The target is a putative pterin-4-alpha-carbinolamine dehydratase from Halomonas. Its site comprises a helical face (Leu17, Glu18, Met21, Lys22, Ala24 and Glu25), a strand running from Gln31 to Arg35, the loop residue Asp36, and the further strand residues Thr42 and Arg81.

Target sequence: MADHETSPSQAAEPMTLEACMKEAEALPEWQIIDRDGIMKLTRRFTFSDFAQALAFTQRVGDLAEQANHHPKITTQWGEARVTWWSHDKGGLCHDDFTLAARTDEVAK

The starting design is a 65-residue minibinder: QKELFIFVAKMPKEKRKLKEELKKLGFNLIFKESTDYVAVIIEDAKSIEEAEEKYKKFLEILEKQ

Co-folded model of the target and the binder:
């Protein structure tokens, strides 16, 4: 009888394209890019000025700190682009889609 | 180094026969058994912004067909 605690800390394989397609059904404004086999989930957000884009960027930053999972964010006048992926997995995992959905919520 | 831009779209089953025509226009489609959605791959775009513009044209083609 083996009674030892199994840690879920092991890195998992990134999601397949098929799995990403299923998750992306709920996120129609997000796109997948694949660079050298590394899939990432990206969306462009638009605003009326730089101050609003920067404030949104801060909200996404706060979300990322709370989740201990960090996106790439580019911010410019009237626009911010947010890109999620899992570095340790070399691609996308379920958390990236969860955080994309939460990113949409903080954009409101 | 190669970038692929992948959009996920719901595609009516009767329009999936257009796959070869759409491939000639630069839209490579991948269907999977587990979903009613298609992955639309745009390989000839040089940026995500260019790919987004091409994807709008893809959606217009589907709407007209």
């Amino acid at each position: 009888m083996a009674d030892h605690e199994t840690s879920p800390s092991q890195a998992a394989e990134p999601m397949t394209l098929e799995a990403c397609m299923k998750e992306a059904e709920a996120l129609p404004e997000w796109q997948i890019i694949d660079r050298d086999g590394i899939m990432k989930l990206t969306r462009r957000f638009t605003f009326s000025d730089f101050a609003q884009a920067l404030a949104f960027t801060q909200r996404v930053g706060d979300l990322a700190e709370q989740a201990n999972h960090h996106p790439k964010i580019t911010t410019q006048w009237g626009e911010a682009r947010v890109t999620w992926w899992s570095h340790d997995k070399g691609g996308l995992c379920h958390d990236d889609f969860t955080l994309a959905a939460r990113t949409d919520e903080v954009a409101k | 180094q190669k970038e692929l831009f992948i959009f996920v779209a719901k595609m009516p089953k009767e329009k999936r026969k257009l796959k070869e025509e759409l491939k000639k226009l630069g839209f490579n489609l991948i269907f999977k058994e587990s979903t009613d959605y298609v992955a639309v791959i745009i390989e000839d775009a040089k940026s995500i912004e260019e790919a987004e513009e091409k994807y709008k044209k893809f959606l217009e083609i589907l709407e007209k067909q």

All structures and binding outcomes given here are computed, and none has been measured. Substitutions are always in the binder, and each trial is made from, and compared with, the running best.

Trial 1 combines Ile30Thr, Glu33Phe and Ala39Met. Ile30, in the binder's second strand, grazes target Leu17 and Met21, loop residue Glu33 has no lasting contact, and Ala39, in the third strand, rests on target Met21. Basically, the set pushes predicted binding far downward. No reliable bound arrangement emerges. Methionine may be too bulky for the space alanine occupies, though the other substitutions could also be responsible.

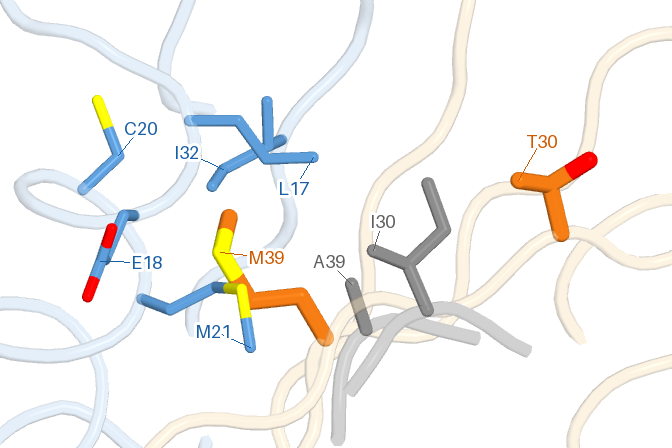
Ala39Met and Ile30Thr, overlaid on the earlier pose near target Leu17, Met21 and Ile32, with old side chains gray, new ones orange and target residues blue. Here and below, any dashes link polar atoms that lie close in one sampled model; the text goes by what most predictions agree on, which may be fewer bonds.

Trial 2 makes Phe5Val and Val8Ile in the first strand, where Phe5 lies against target Ile33 and Val8 against target Met21 and Ala24. The predicted affinity is annotated as an improvement over the running best. Both new residues keep those partners, and binder Ile48 reaches target Ile33, while binder Ile6 and Lys32 lose touch with target Leu17 and Met21, respectively. Isoleucine's extra carbon may fill the nonpolar patch better. Both substitutions are carried forward.

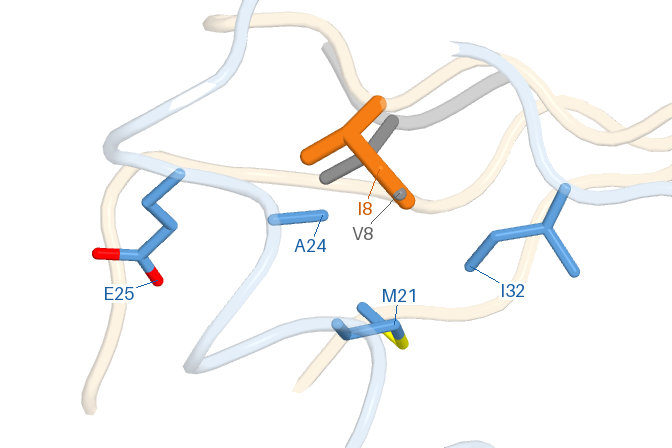
Val8Ile beside target Met21, Ala24, Glu25 and Ile32.

Trial 3 pairs Phe7Asn, at a first-strand residue lying on target Gln31, with Ile8Val, which restores the original residue against target Met21 and Ala24. In the prediction, the pair seems to diminish affinity greatly. The binder is no longer placed with confidence. Since the starting design accommodates valine, suspicion falls on exchanging an aromatic ring for a small polar amide.

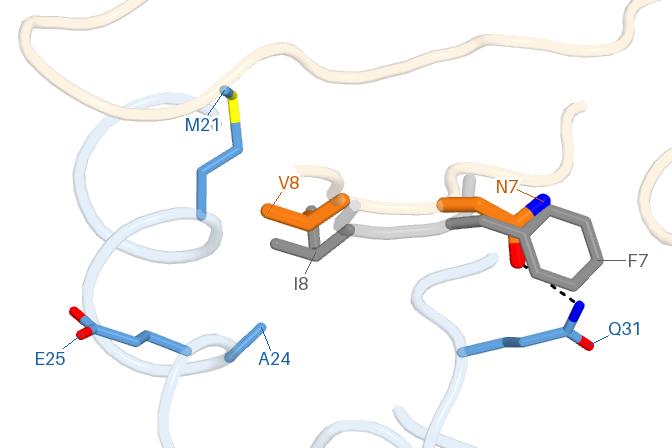
Ile8Val and Phe7Asn with target Met21, Ala24, Glu25 and Gln31.

Trial 4 introduces Leu4Phe, Lys32Gln and Tyr37Arg. Leu4 touches target Asp34 and shares a backbone hydrogen bond with it, loop residue Lys32 forms a salt bridge with target Glu18, and Tyr37, in the third strand, leans on target Glu25. Our model estimates that the combination sharply diminishes binding. With no dependable pose, the cause is unresolved, but placing arginine near the acidic Glu25 evidently does not rescue this variant.

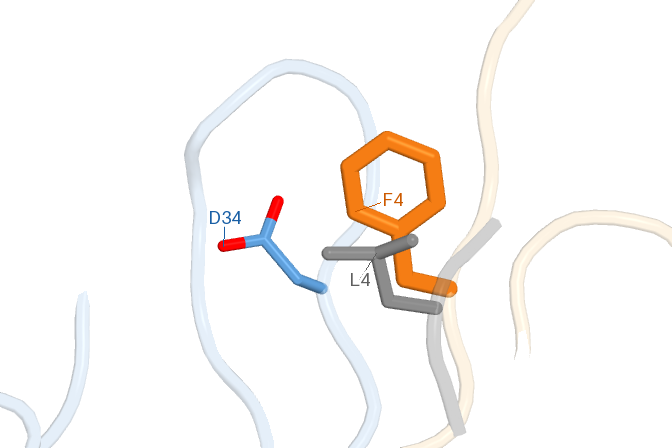
Leu4Phe next to target Asp34.

Trial 5 tests Glu3Lys and Leu4Val. Glu3, just before the first strand, is salt-bridged to target Arg35, and Leu4 pairs with target Asp34. Per the model, these substitutions probably lower affinity for the target. Val4 preserves the backbone hydrogen bond, which needs no particular side chain, but Lys3 puts a positive charge beside Arg35. Attraction turning into repulsion is the likely cost.

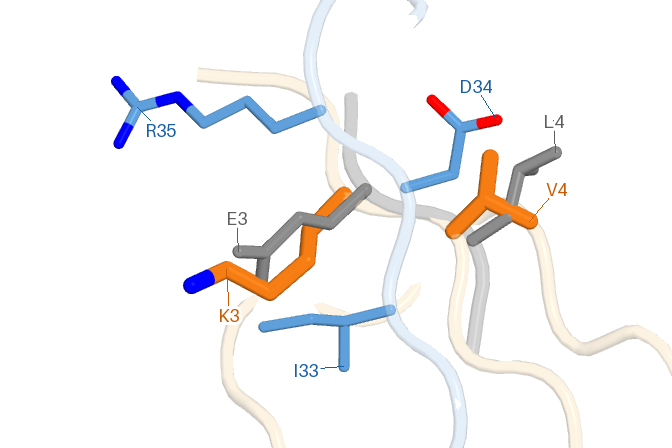
Leu4Val and Glu3Lys along target Ile33, Asp34 and Arg35.

Trial 6 applies Phe7Leu and Ile30Ser, replacing the ring on target Gln31 and a side chain that skims target Leu17 and Met21. Basically, the two push computed binding steeply downward. Leu7 still meets Gln31, but Ser30 makes no consistent contact and the binder shifts. Binder Ile8 leaves target Ala24, and binder Lys32 loses its salt bridge to target Glu18. The smaller side chains may no longer support the sheet in its previous position.

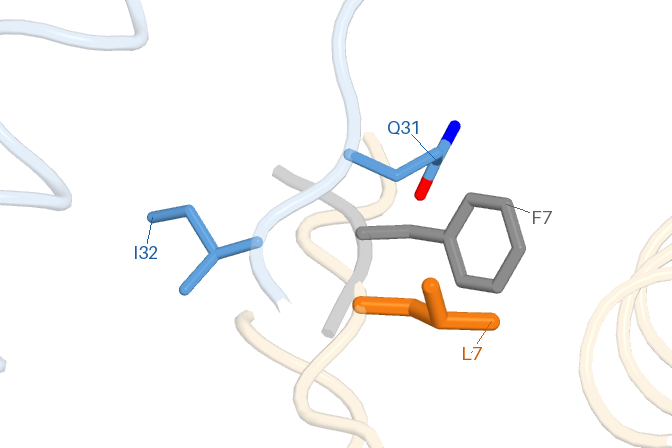
Phe7Leu near target Gln31 and Ile32.

Trial 7 combines Ile8Glu, at the contact with target Met21 and Ala24, and Glu49Met, at a second-helix residue close to the similarly charged target Glu79. The annotation for predicted affinity is a large decline from the running best. No trustworthy pose remains. Burying a carboxylate against a nonpolar patch, near target Glu25, plausibly outweighs any relief of repulsion at position 49.

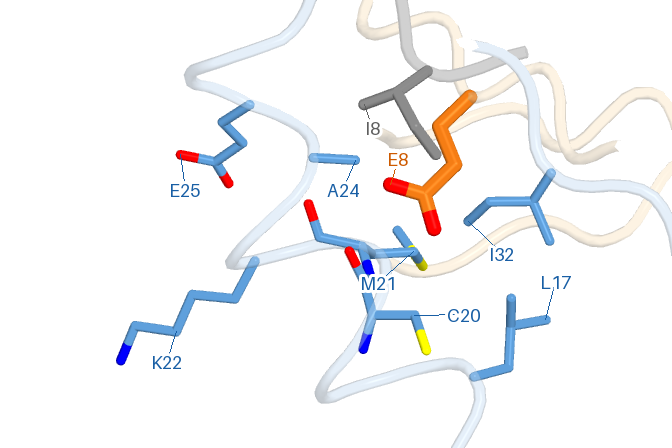
Ile8Glu, overlaid on the earlier pose, among target residues including Met21, Ala24, Glu25 and Ile32.

Trial 8 makes Lys32Ala and Ala39Leu, at the salt bridge to target Glu18 and the close contact with target Met21. These seem to weaken modelled affinity severely. The model cannot settle on a docked position. As in trial 1, a larger residue 39 may crowd Met21, although the lysine is removed at the same time.

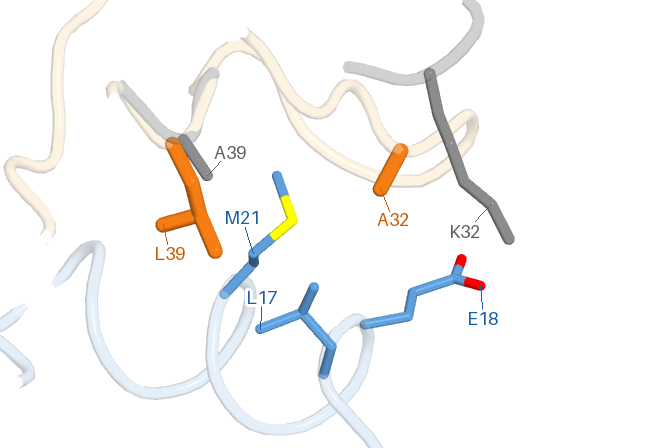
Lys32Ala and Ala39Leu facing target Leu17, Glu18 and Met21.

Trial 9 introduces Gln1Met, Ile48Arg and Glu52Gln. The terminal Gln1 touches target Arg35. In the second helix, Ile48 sits against target Ile33 and Arg81, and Glu52 forms salt bridges with target Arg44 and Arg81. Our model estimates that the set greatly reduces binding. Met1 moves to target Asp36, Arg48 brings its positive charge close to Arg81, and Gln52 exchanges the salt bridges for a hydrogen bond to target Gln31. Adding positive charge while removing negative charge probably suits this basic patch poorly.

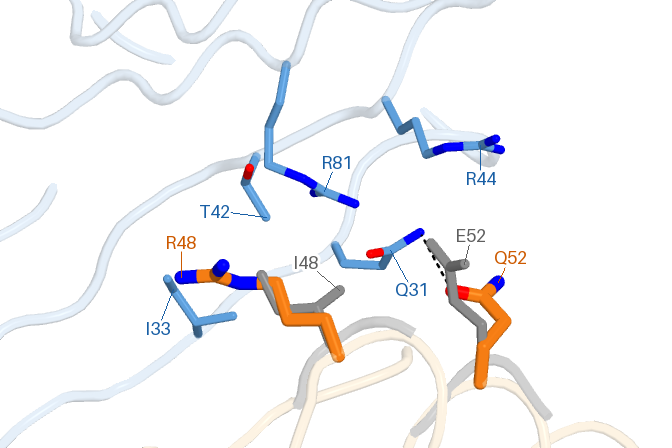
Ile48Arg and Glu52Gln with target Gln31, Ile33, Thr42, Arg44 and Arg81.

Trial 10 pairs Glu3Asp, at the salt bridge to target Arg35, with Phe7Trp, over target Gln31. Per the model, the pair probably lowers affinity. Both residues still touch their partners, but the salt bridge disappears, perhaps because aspartate is too short. The contacts do not show whether the larger ring adds a cost.

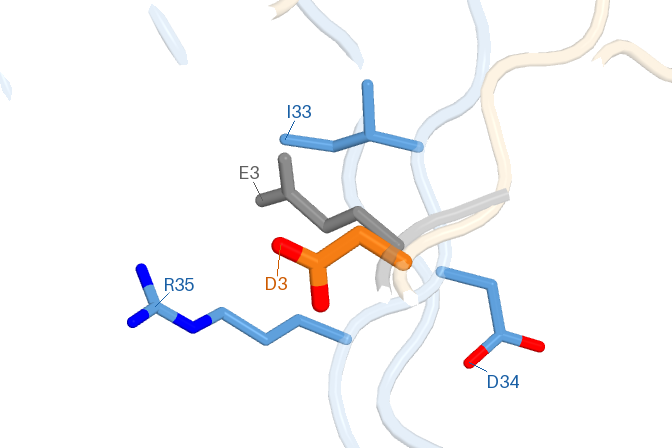
Glu3Asp beside target Ile33, Asp34 and Arg35.

Trial 11 tests Glu3Arg and Val5Tyr, whose original residues engage target Arg35 and Ile33, respectively. Basically, they push predicted binding downward. Tyr5 keeps the Ile33 contact while binder Ile48 loses it, and Arg3 lies against Arg35. As with lysine in trial 5, repulsion seems likely, and contacts regained elsewhere, including binder Ile6 on target Leu17, do not compensate.

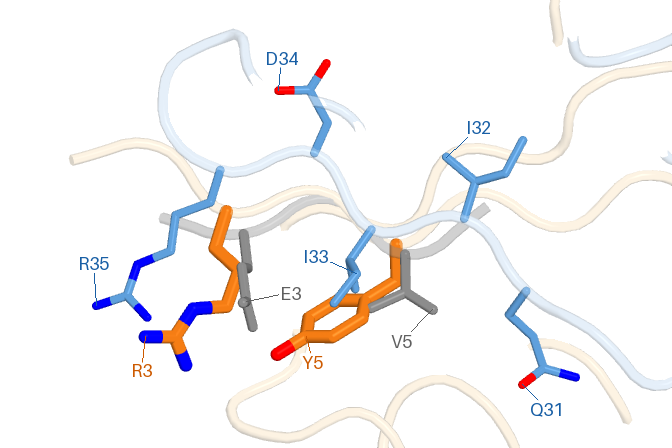
Glu3Arg and Val5Tyr along the target strand from Gln31 to Arg35.

Trial 12 combines Leu4Lys, Val5Phe and Tyr37Leu, at residues touching target Asp34, Ile33 and Glu25, respectively. Predicted affinity registers an improvement over the running best. Lys4 keeps only the backbone hydrogen bond, with no salt bridge to Asp34. The restored Phe5 covers Ile33, which binder Ile48 no longer reaches. Leu37 contacts target Met21 as well as Glu25, and binder Ile6 and Lys32 regain target Leu17 and Met21. Fuller nonpolar coverage of the target helix may explain the gain. All three are carried forward, so of the trial 2 substitutions only Val8Ile persists.

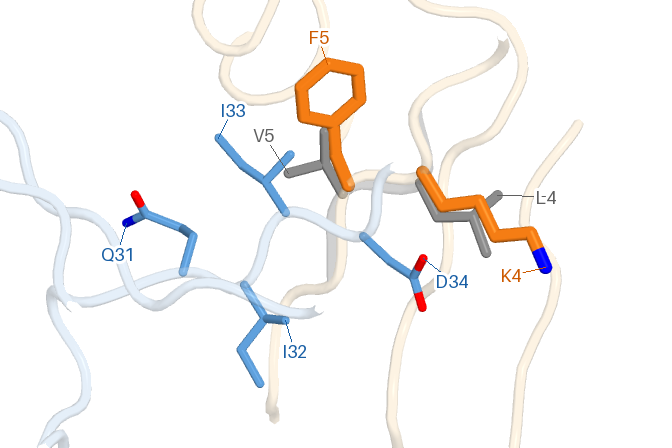
Leu4Lys and Val5Phe along target Gln31 to Asp34.

Trial 13 makes Lys32Ser and Glu52Arg. Lys32 now lies along target Glu18, Met21 and Lys22, salt-bridged to the glutamate, while Glu52 bridges to target Arg44 and Arg81. The pair seems to leave predicted affinity about intact. Ser32 hydrogen-bonds to Glu18, and Arg52 only brushes target Gln31. New contacts, including a hydrogen bond from the backbone of binder Ile6 to Gln31, may offset the losses. These salt bridges thus appear dispensable here, but the running best is unchanged.

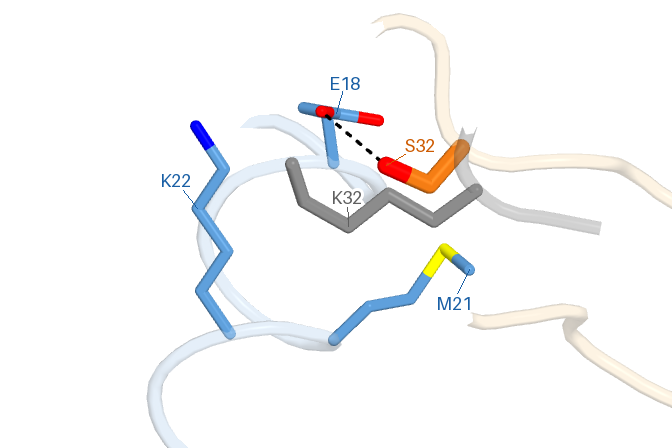
Lys32Ser near target Glu18, Met21 and Lys22.

Trial 14 applies Ala39Ser, against target Met21, and Glu52Lys, opposite target Arg44 and Arg81. Our model estimates a large loss of binding. It finds no convincing pose. Because a positive residue 52 is tolerated in trial 13, serine is the likelier cause, its hydroxyl perhaps lacking a partner in a tight nonpolar space.

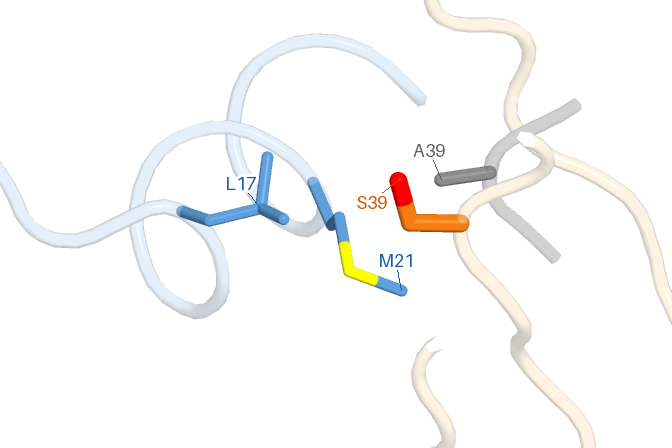
Ala39Ser facing target Leu17 and Met21.

Trial 15 pairs Lys4Ile, at the backbone link to target Asp34, with Phe7Val, on target Gln31. Per the model, affinity probably falls. Both contacts survive, but binder Glu3 leaves target Arg35 and binder Asp36 approaches the like-charged target Glu25. Valine may also cover Gln31 less well than a flat ring does.

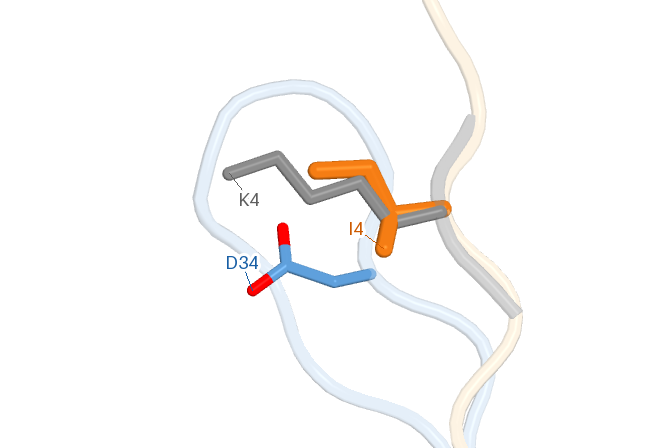
Lys4Ile next to target Asp34.

Trial 16 introduces Glu3Pro and Phe7Tyr. Glu3 by now touches target Arg35 without a salt bridge, and Phe7 lies on target Gln31. Basically, the pair pushes modelled binding upward. Both contacts are kept, binder Ile48 gains target Gln31 and Ile33, and binder Glu49 moves away from target Glu79, although binder Asp36 nears target Glu25. Proline may stiffen the entry to the strand, while tyrosine preserves the ring's shape, but their contributions cannot be separated. Both are carried forward.

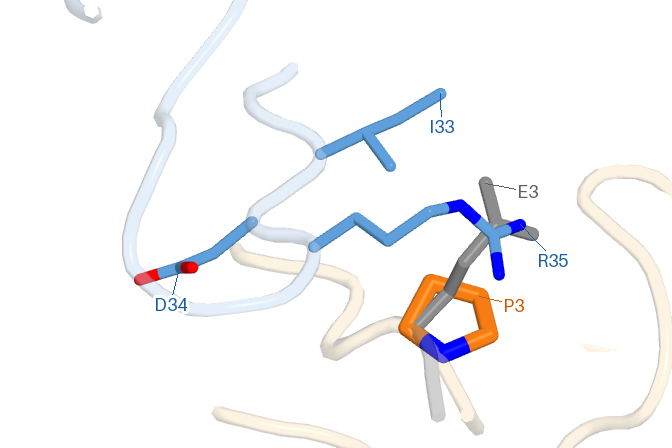
Glu3Pro beside target Ile33, Asp34 and Arg35.

Trial 17 combines Phe31Ile, Leu37Ile and Glu52Gln. Phe31, in the second strand, grazes target Met21, Leu37 rests on target Met21 and Glu25, and Glu52 now only skims target Gln31. The predicted affinity shows a decline from the running best. Ile37 and Gln52 keep their partners, but Ile31 has no persistent contact and binder Lys32 loses Met21. Slightly looser packing around that methionine is a possible reason.

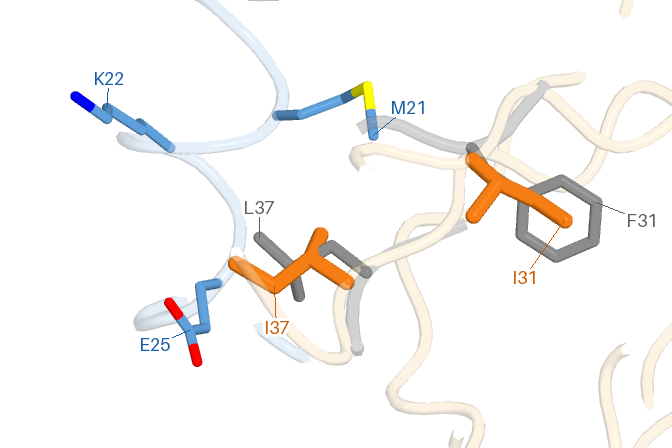
Leu37Ile and Phe31Ile near target Met21, Lys22 and Glu25.

The best design overall is that of trial 16, which differs from the start by Glu3Pro, Leu4Lys, Phe7Tyr, Val8Ile and Tyr37Leu. It is predicted to bind far better than the starting design, and its interface is modelled with confidence.

Final sequence: QKPKFIYIAKMPKEKRKLKEELKKLGFNLIFKESTDLVAVIIEDAKSIEEAEEKYKKFLEILEKQ

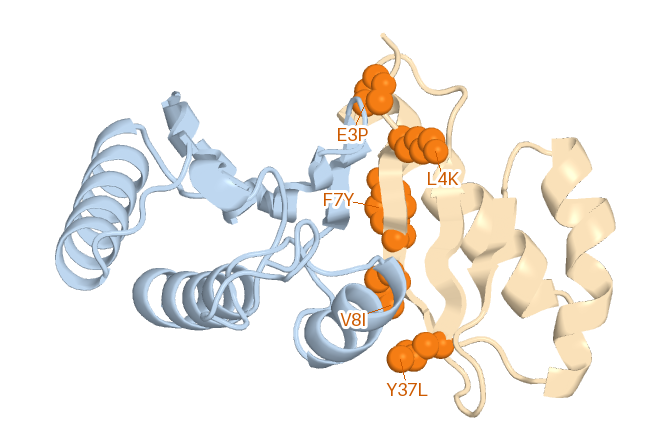
The whole final complex, with the target pale blue, the binder pale orange and side chains that differ from the start shown as orange spheres.

For this target, the predictions favor a binder strand that pairs through the backbones of residues 4 and 6 with target Asp34 and Ile32, alongside nonpolar coverage of the target helix. Binder Ile6 meets target Leu17, while Ile8, Leu37 and a small Ala39 surround target Met21. The favored design also has phenylalanine at position 5 over target Ile33, tyrosine at 7 over target Gln31 (phenylalanine also serves), proline at 3 against target Arg35, and isoleucine at 48 beside target Arg81. Salt bridges from binder Lys10 and Lys32 to target Glu25 and Glu18 flank the helix contact, though the latter appears replaceable.

The predictions disfavor positive charge at binder positions 3 and 48, a carboxylate at 8, polar replacements at 30, non-aromatic residues at 7, and larger or polar residues at 39. Each of these preferences is inferred from substitutions made in combination.